The target is an S-layer homology domain-containing protein from an uncultured Oscillibacter species, possibly a single domain of it: MNTGCTRAMTVEYLWKAAESPAPAGKASFTDAPADADYARAVAWAVEQKITSGTGDGKFSPAATCTHGKSLPSCVVL

The starting binder is a nanobody (VHH): QVQLQESGGGLVQPGGSLRLSCAASGFTSSILAHRWYRQAPGEEREFVAFIRSSGGGTNYADSVKGRFTISRDNGKNTLYLQMNSLKPEDTAVYFCVALAINGEESWGQGTQVTVSS

Here is the predicted structure of the unmutated complex.
Amino acid sequence: MNTGCTRAMTVEYLWKAAESPAPAGKASFTDAPADADYARAVAWAVEQKITSGTGDGKFSPAATCTHGKSLPSCVVL
Amino acid sequence: QVQLQESGGGLVQPGGSLRLSCAASGFTSSILAHRWYRQAPGEEREFVAFIRSSGGGTNYADSVKGRFTISRDNGKNTLYLQMNSLKPEDTAVYFCVALAINGEESWGQGTQVTVSS
């Protein structure tokens, strides 16, 4: 993996680029702790329908993003 | 590499409207999001609006909420900022910004908006 970005990094980047809007609630993914640095960004992204996770109640914060169709990508979270 | 070109700026009276355009070219499929920023003389650049490249996910500076609307066309190569109820304090150079998948930012050259009697 040589893209240099993970799903957590990408959603946090988008959130900061949107000027860190406060989410109304918290996301409930089993692999994304509520106290993680990216937790507010994930909650915001879910509320905005930017992402619904990767299935099975997971967000997969450490999964790498690729520009393509075979893996979750930074364009399609 | 993404290139951005703004247009649509000009002189308008208080209470008037303008629509800014930003044409994107180059490697546009790598763009995750767009922003508008503005900078008045002697001031720091100020965030105005954000939109995710695929639509959905918008945010606005408090100073422009309810007056400005960011949007994209169906072709995804043109970004817009509809500015209504303009005030003298909206006078600035407006920049469009593209945020790429690799974290790079591309900035347009800016377009002048002047709100004055």
């Amino acid at each position: 993996m040589n893209t240099g970005c993970t799903r957590a990094m990408t959603v946090e980047y988008l959130w900061k680029a949107a000027e860190s809007p406060a989410p109304a609630g918290k996301a409930s993914f089993t692999d994304a702790p509520a106290d993680a640095d990216y937790a507010r960004a994930v909650a915001w992204a879910v509320e905005q329908k930017i992402t619904s996770g990767t299935g099975d109640g997971k967000f997969s914060p450490a999964a790498t993003c690729t520009h393509g169709k075979s893996l979750p990508s930074c364009v399609v979270l | 590499q993404v290139q951005l070109q703004e247009s649509g700026g000009g002189l308008v009276q208080p209470g008037g409207s303008l629509r800014l355009s930003c044409a994107a070219s180059g490697f546009t499929s790598s763009i995750l999001a767009h922003r508008w920023y503005r900078q008045a003389p002697g001031e720091e650049r100020e965030f105005v609006a954000f939109i995710r490249s695929s639509g959905g996910g918008t945010n606005y500076a408090d100073s422009v909420k309810g007056r400005f609307t960011i949007s994209r066309d169906n072709g995804k190569n043109t970004l817009y900022l509809q500015m209504n109820s303009l005030k003298p304090e909206d006078t600035a150079v407006y920049f469009c910004v593209a945020l790429a998948i690799n974290g790079e930012e591309s900035w347009g050259q800016g377009t002048q908006v002047t709100v004055s009697s």

The site on the target combines helix residues, including Thr10, Tyr13, Leu14, Ala17, Ala18, Trp44 and Gln48, with loop residues such as Cys5, Glu19, Pro21, Lys49, Ile50 and Val75. Residues are numbered sequentially along each chain, not by an antibody scheme, and CDR1, CDR2 and CDR3 are the nanobody's variable loops. All structures and outcomes here are computed, not measured.

Each candidate is made from the working design, the best so far, and compared with it. At first this is the starting nanobody, which has no reliably modelled position on the target.

Candidate 1: What do H34Q in CDR1, S54A in CDR2 and E105L in CDR3 do together?

Prediction: Computed binding goes down. Two of the mutations replace polar side chains with nonpolar ones, but neither design is placed with confidence, so contacts cannot explain the loss.

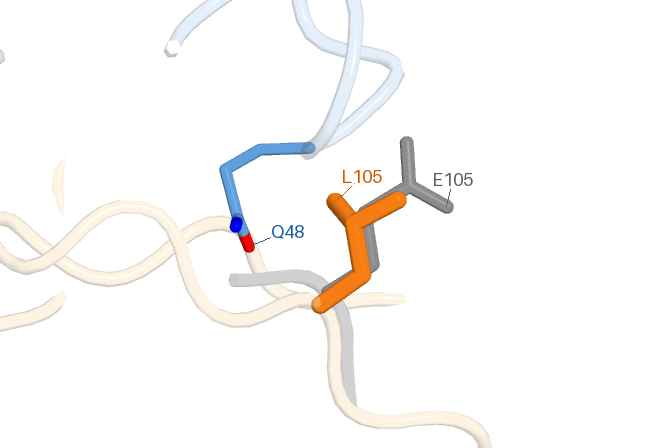
E105L near target Gln48, with the old binder laid onto the new pose; the old side chain is gray, the new one orange and target residues blue. The close-ups each come from a single predicted structure, whose polar contacts are dashed; the text goes by what most predictions agree on, which may be fewer bonds.

Candidate 2: How does CDR2 respond to F50L with R52K?

Prediction: The pair is expected to hurt. It removes an aromatic ring and trades a guanidinium group for an amine of the same charge. The pose remains uncertain, and neither mutation can be singled out.

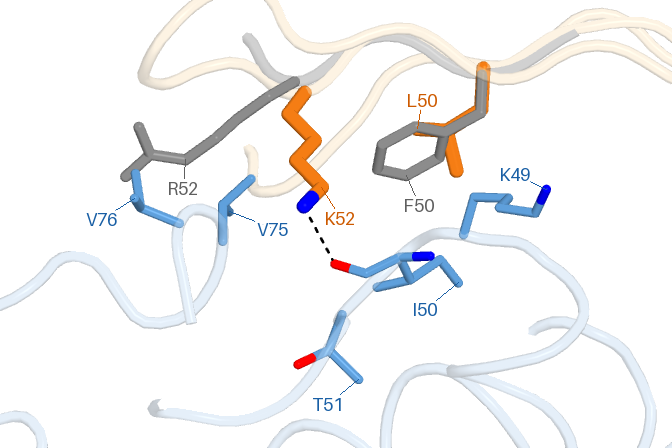
R52K and F50L near target Lys49, Ile50 and Val75, with the old binder laid onto the new pose.

Candidate 3: What about F50D alone?

Prediction: Computed binding falls. A small, charged side chain replaces a large hydrophobic one, which may remove useful nonpolar surface, though there is no dependable pose to check this against.

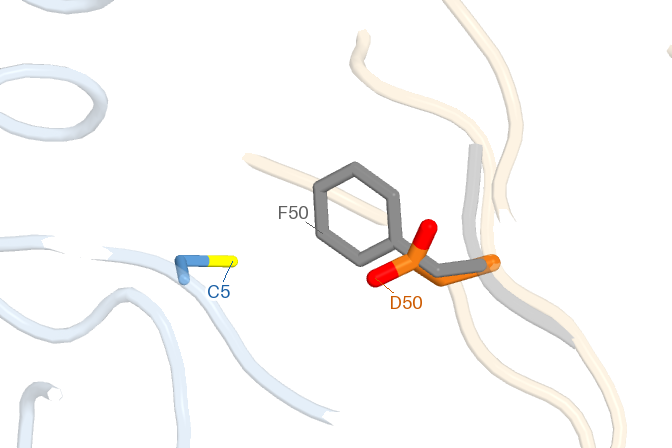
F50D near target Cys5, with the old binder laid onto the new pose.

Candidate 4: Does I101L in CDR3 make a difference?

Prediction: Computed binding stays about level. Leucine and isoleucine differ only in branching, and the nanobody's placement is still unresolved. The starting sequence remains the working design.

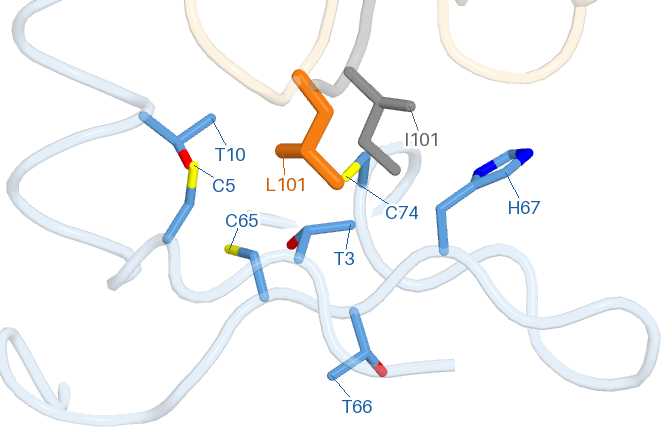
I101L with target residues including Cys5, Thr10, His67 and Cys74.

Candidate 5: What follows from combining F50A and N59Y in CDR2 with I101T in CDR3?

Prediction: The combination is expected to hurt and is dropped. Two hydrophobic side chains shrink while a ring appears at position 59. With no trustworthy pose, the cause stays open.

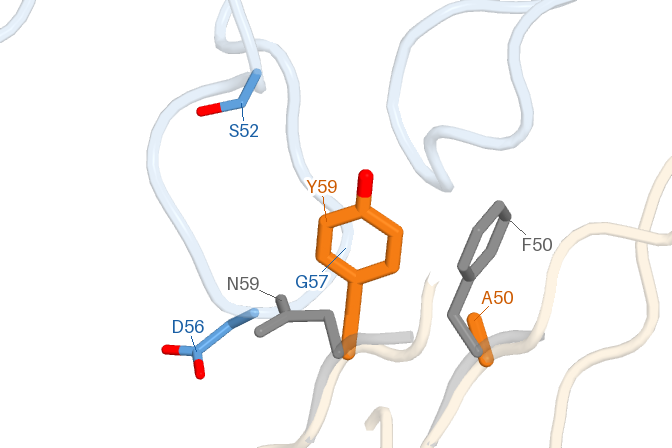
N59Y and F50A near target Ser52, Asp56 and Gly57, with the old binder laid onto the new pose.

Candidate 6: What happens with G57Q in CDR2 and A100P in CDR3?

Prediction: Computed binding goes up, and both mutations enter the working design. A credible pose now emerges. Binder Gln57 rests against target Gln48 and Ile50 and hydrogen bonds to the Gln48 backbone, while the backbone of binder Pro100 hydrogen bonds to target Tyr13. Glutamine offers reach that glycine lacks, and proline may stiffen CDR3, but their contributions cannot be separated here.

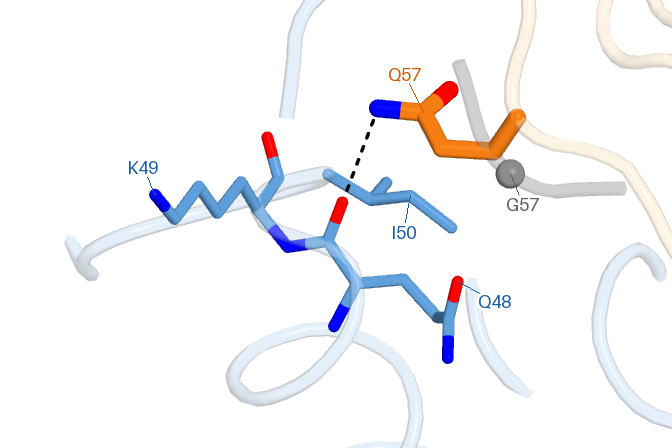
G57Q beside target Gln48, Lys49 and Ile50.

Candidate 7: How does N59V in CDR2 fare?

Prediction: It is expected to help and is carried forward. Binder Asn59 hydrogen bonds to the backbone of target Ala18 and touches Pro21. Valine gives up that bond and nestles against both residues. Their side chains are nonpolar, so a compact hydrophobic partner plausibly suits them better than an amide that must shed water to bind.

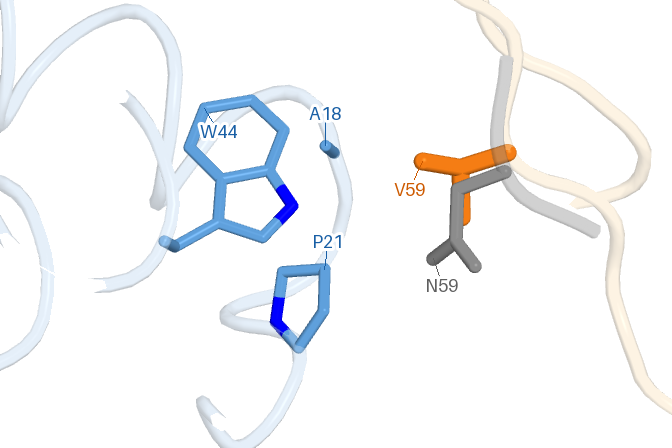
N59V with target Ala18, Pro21 and Trp44.

Candidate 8: What is the effect of L32F in CDR1?

Prediction: Computed binding goes down, so leucine stays. Binder Leu32 lies against target Tyr13 and Val75. Phenylalanine also reaches Leu14 and Ala17, but the pose shifts. Binder Phe50 loses target Trp44, binder Leu99 loses target Tyr13, and binder Arg35 leaves target Ala17 for a salt bridge with Glu19. Although binder Ile101 picks up target Ser73, making room for the ring seems to cost more than it returns.

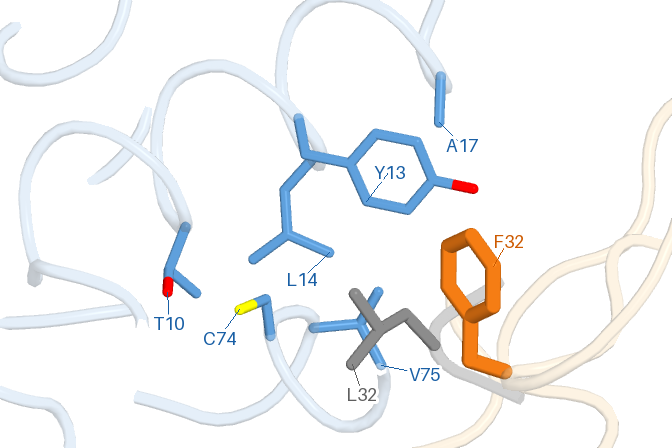
L32F among target Tyr13, Leu14, Ala17 and Val75.

Candidate 9: What does R35K in CDR1 do?

Prediction: Computed binding rises, and Lys35 joins the working design. Where arginine simply leans on target Ala17, lysine hydrogen bonds to that residue's backbone. The shorter side chain may place its charged tip better for a backbone carbonyl. The gain comes even though binder Phe50 loses contact with target Trp44.

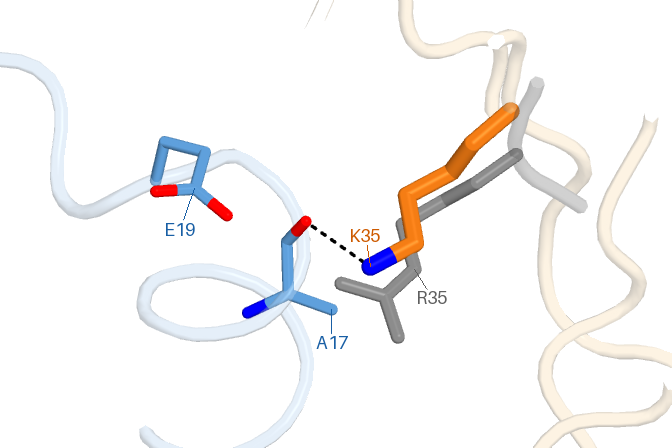
R35K beside target Ala17 and Glu19.

Candidate 10: How does CDR3 respond to P100Y with G103M?

Prediction: These mutations are expected to hurt, and neither is kept. Binder Tyr100 retains proline's backbone hydrogen bond to target Tyr13. Binder Met103 adds its own backbone bond and packing with Tyr13, which glycine only grazes. These contacts do not explain the loss, though replacing both a proline and a glycine could alter the loop's preferred shape.

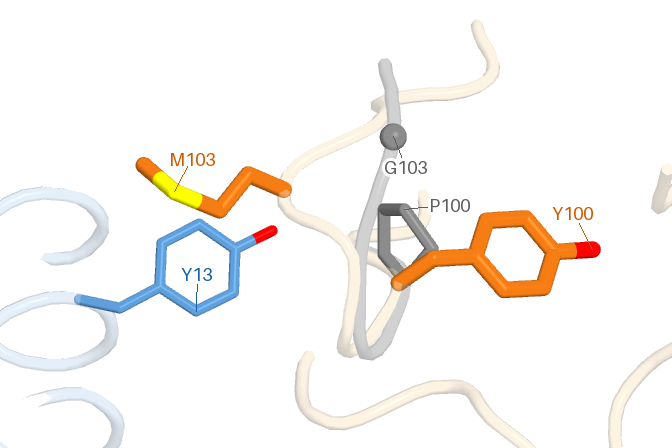
G103M and P100Y near target Tyr13, with the old binder laid onto the new pose.

Candidate 11: Does F50Y in CDR2 make a difference?

Prediction: Computed binding drops sharply, and the mutation is discarded. Binder Phe50 sits against target Ala17 and Ala18, whereas the tyrosine variant cannot be placed reliably. The only addition is a hydroxyl, which suggests that this nonpolar patch lacks the room or the polar partner for it.

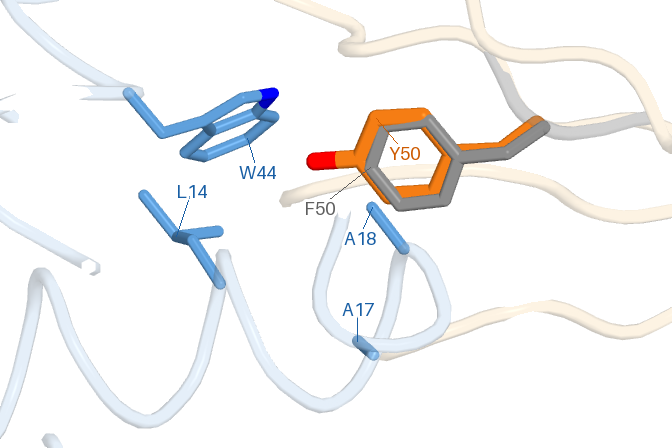
F50Y with target Leu14, Ala17, Ala18 and Trp44.

Candidate 12: What about K35F in CDR1?

Prediction: It is expected to hurt badly, so lysine stays. Phenylalanine's side chain cannot reproduce the hydrogen bond from binder Lys35 to the backbone of target Ala17, and the pose becomes uncertain. A flexible chain with a polar tip appears to fit here better than a rigid ring.

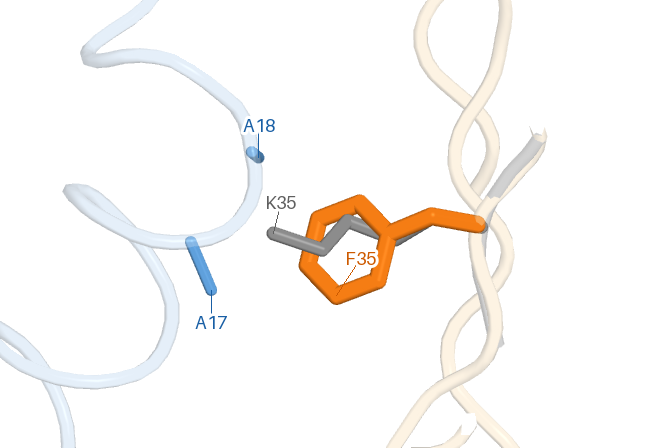
K35F near target Ala17 and Ala18, with the variant laid onto the earlier design's pose.

Candidate 13: What comes of L32I in CDR1 together with P100A and I101L in CDR3?

Prediction: Computed binding goes up, and all three are adopted. Binder position 32 moves from contacting target Tyr13 and Leu14 to contacting Leu14 and Val75. Binder Leu101 settles against target Cys5 and Thr10, whereas isoleucine only brushes Tyr13 and Val75. Position 100, alanine again, loses its backbone bond to target Tyr13 and has no lasting contact.

Elsewhere, binder Phe50 gains target Leu14 and Trp44, and binder Arg52 also gains Leu14, while binder Val59 and Leu99 lose target Trp44 and Ala17 respectively. Better overall hydrophobic fit is a reasonable inference, but the credit belongs to the set. I101L alone is neutral in candidate 4, on a different background.

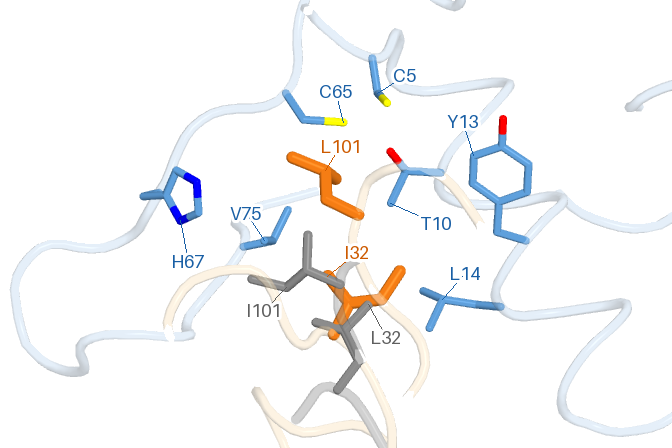
I101L and L32I with target Cys5, Thr10, Tyr13, Leu14 and Val75.

Candidate 14: What do I32F in CDR1 and V59N in CDR2 do together?

Prediction: Computed binding falls steeply, and the pair is rejected. Binder Phe32 adds target Tyr13 and Ala17 to isoleucine's contacts, and binder Asn59 trades packing against target Ala18 for a bond to its backbone. The pose moves, and binder Lys35 forms a salt bridge with target Glu19. Meanwhile binder Phe50 loses target Leu14 and Trp44, and binder Gln57 loses a hydrogen bond to the backbone of target Lys49.

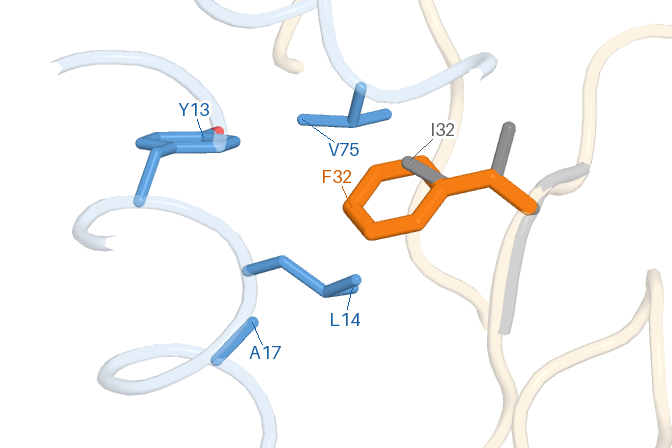
I32F near target Tyr13, Leu14, Ala17 and Val75, with the old binder laid onto the new pose.

Candidate 15: And I32F on its own?

Prediction: It is expected to hurt, so Ile32 stays. The ring keeps target Leu14 and Val75 and adds Tyr13, but again displaces the nanobody. Binder Phe50 loses target Leu14 and Trp44, and binder Lys35 exchanges packing against target Ala17 for contact and a salt bridge with Glu19. As in candidate 8, the ring seems too bulky. The larger loss in candidate 14 suggests that V59N does additional harm.

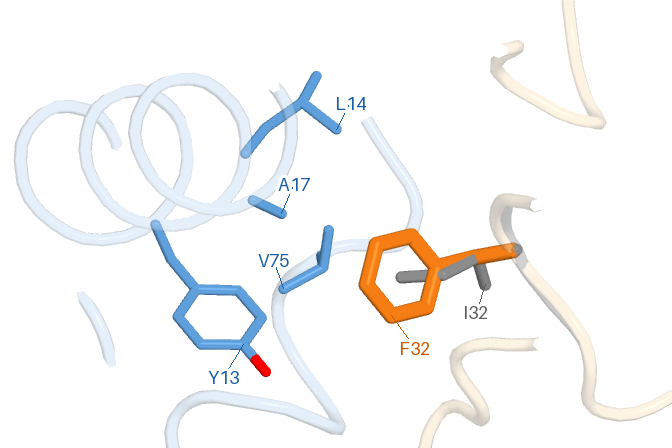
I32F near target Tyr13, Leu14 and Val75, with the old binder laid onto the new pose.

Candidate 16: How does I31V in CDR1 fare?

Prediction: Computed binding is essentially unchanged, and the working design keeps Ile31. Either side chain only skims target Ser73, so the missing carbon probably matters little at this edge of the interface.

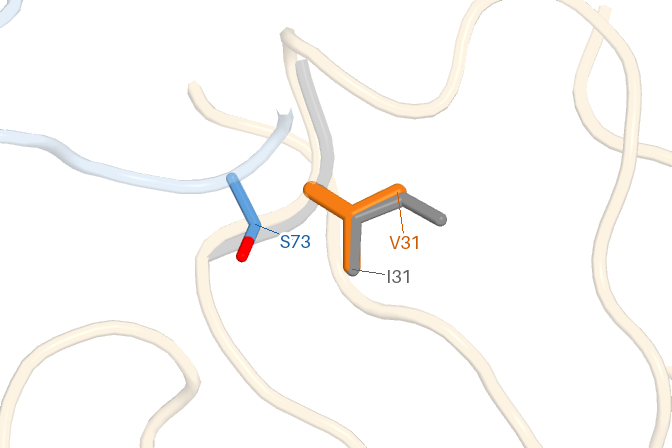
I31V beside target Ser73.

Candidate 17: What is the effect of R52Q in CDR2?

Prediction: Computed binding goes down a long way, so arginine is retained. Binder Arg52 lies along target Leu14 and Ile50 and hydrogen bonds to the backbone of Val75. Glutamine keeps only the Ile50 contact, and binder Gln57 also loses its bond to the backbone of target Lys49. Arginine apparently does two jobs, packing with its long stem and bonding with its tip, and glutamine may be too short for both.

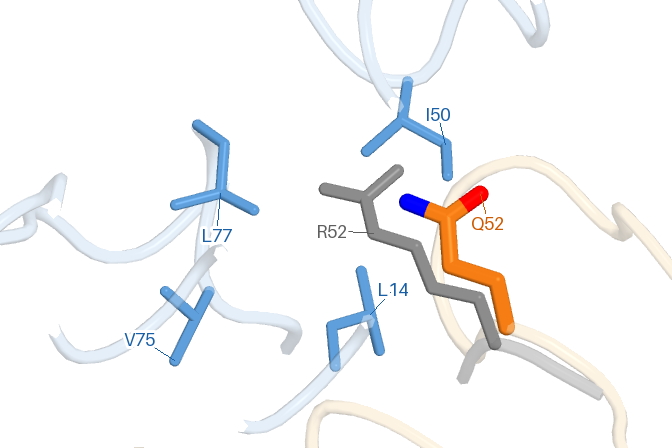
R52Q with target Leu14, Ile50, Val75 and Leu77.

Candidate 18: What does L99Y in CDR3 do?

Prediction: It is expected to hurt greatly and is not kept. Binder Leu99 fits against target Tyr13 and Leu14, while tyrosine makes only glancing contact with Tyr13. In the shifted pose, binder Ile32 gains target Tyr13 and binder Lys35 forms the salt bridge with target Glu19. Binder Phe50, however, loses target Leu14 and Trp44, and binder Gln57 loses its bond to target Lys49. The larger side chain probably cannot occupy leucine's space.

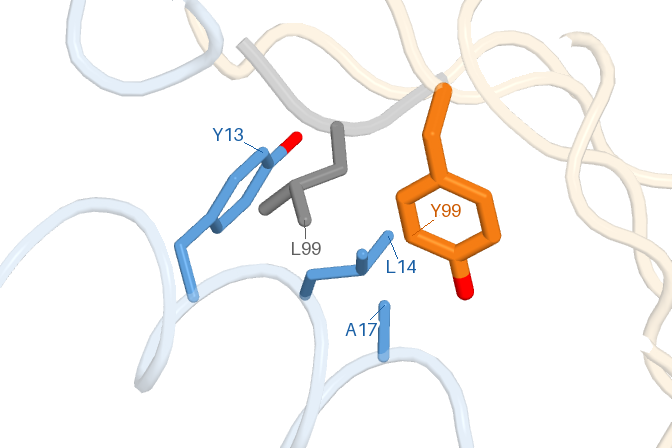
L99Y near target Tyr13, Leu14 and Ala17.

Candidate 19: What happens when I31S, V59W and L99Y change all three CDRs at once?

Prediction: Computed binding drops heavily, and the working design stands. Beforehand, binder Ile31 grazes target Ser73, binder Val59 meets target Ala18 and Pro21, and binder Leu99 meets target Tyr13 and Leu14. Afterward, no placement is convincing. L99Y is very damaging alone and may be enough to explain the loss, so the other two mutations cannot be judged.

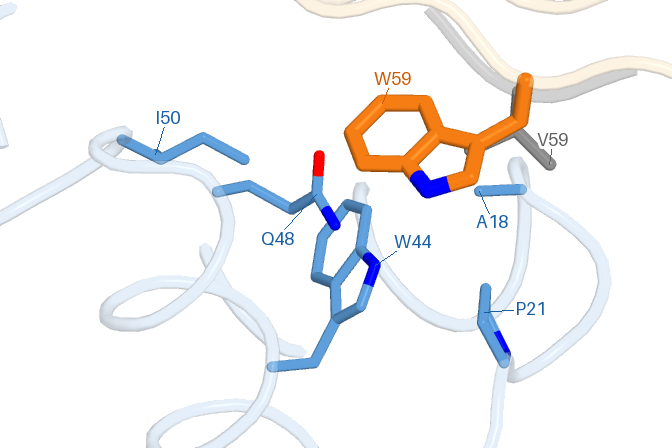
V59W near target Ala18, Pro21 and Trp44, with the variant laid onto the earlier design's pose.

The best design overall is candidate 13: QVQLQESGGGLVQPGGSLRLSCAASGFTSSIIAHKWYRQAPGEEREFVAFIRSSGGQTVYADSVKGRFTISRDNGKNTLYLQMNSLKPEDTAVYFCVALALNGEESWGQGTQVTVSS

It carries L32I, R35K, G57Q, N59V and I101L, with position 100 back at its original alanine. Its predicted binding is far better than that of the starting nanobody, and its interface is modelled with moderate confidence.

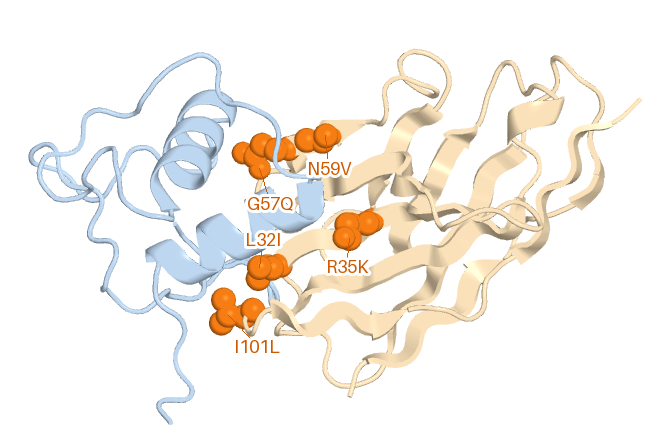
The whole final complex, with the target pale blue, the binder pale orange and side chains that differ from the start as orange spheres.

Against this target, the predictions favor closely fitted hydrophobic side chains around target Leu14, Ala17 and Ala18. Binder Phe50 touches all three, as well as target Trp44, and does best as a plain aromatic ring. Aliphatic binder residues complete the surface: Ile32 against target Leu14 and Val75, Val59 against target Ala18 and Pro21, Leu99 against target Tyr13 and Leu14, and Leu101 against target Cys5 and Thr10.

They also favor long polar side chains that reach the target's backbone, with binder Lys35 bonding to Ala17, Arg52 to Val75, and Gln57 to Gln48 and Lys49. The binder's framework residues Tyr37 and Phe47 contact target Glu19, and its Ser54 touches target Cys74, though no candidate isolates their value.

The predictions argue against aromatic replacements at binder positions 32, 35 and 99, a hydroxyl or charge at 50, glutamine at 52 and a return to asparagine at 59. Extra contacts alone are a poor guide: the salt bridge from binder position 35 to target Glu19 repeatedly appears in shifted poses with weaker computed binding. Each of those shifts also costs binder Phe50 some of its packing, so a new contact is best judged by what it does to the rest of the interface.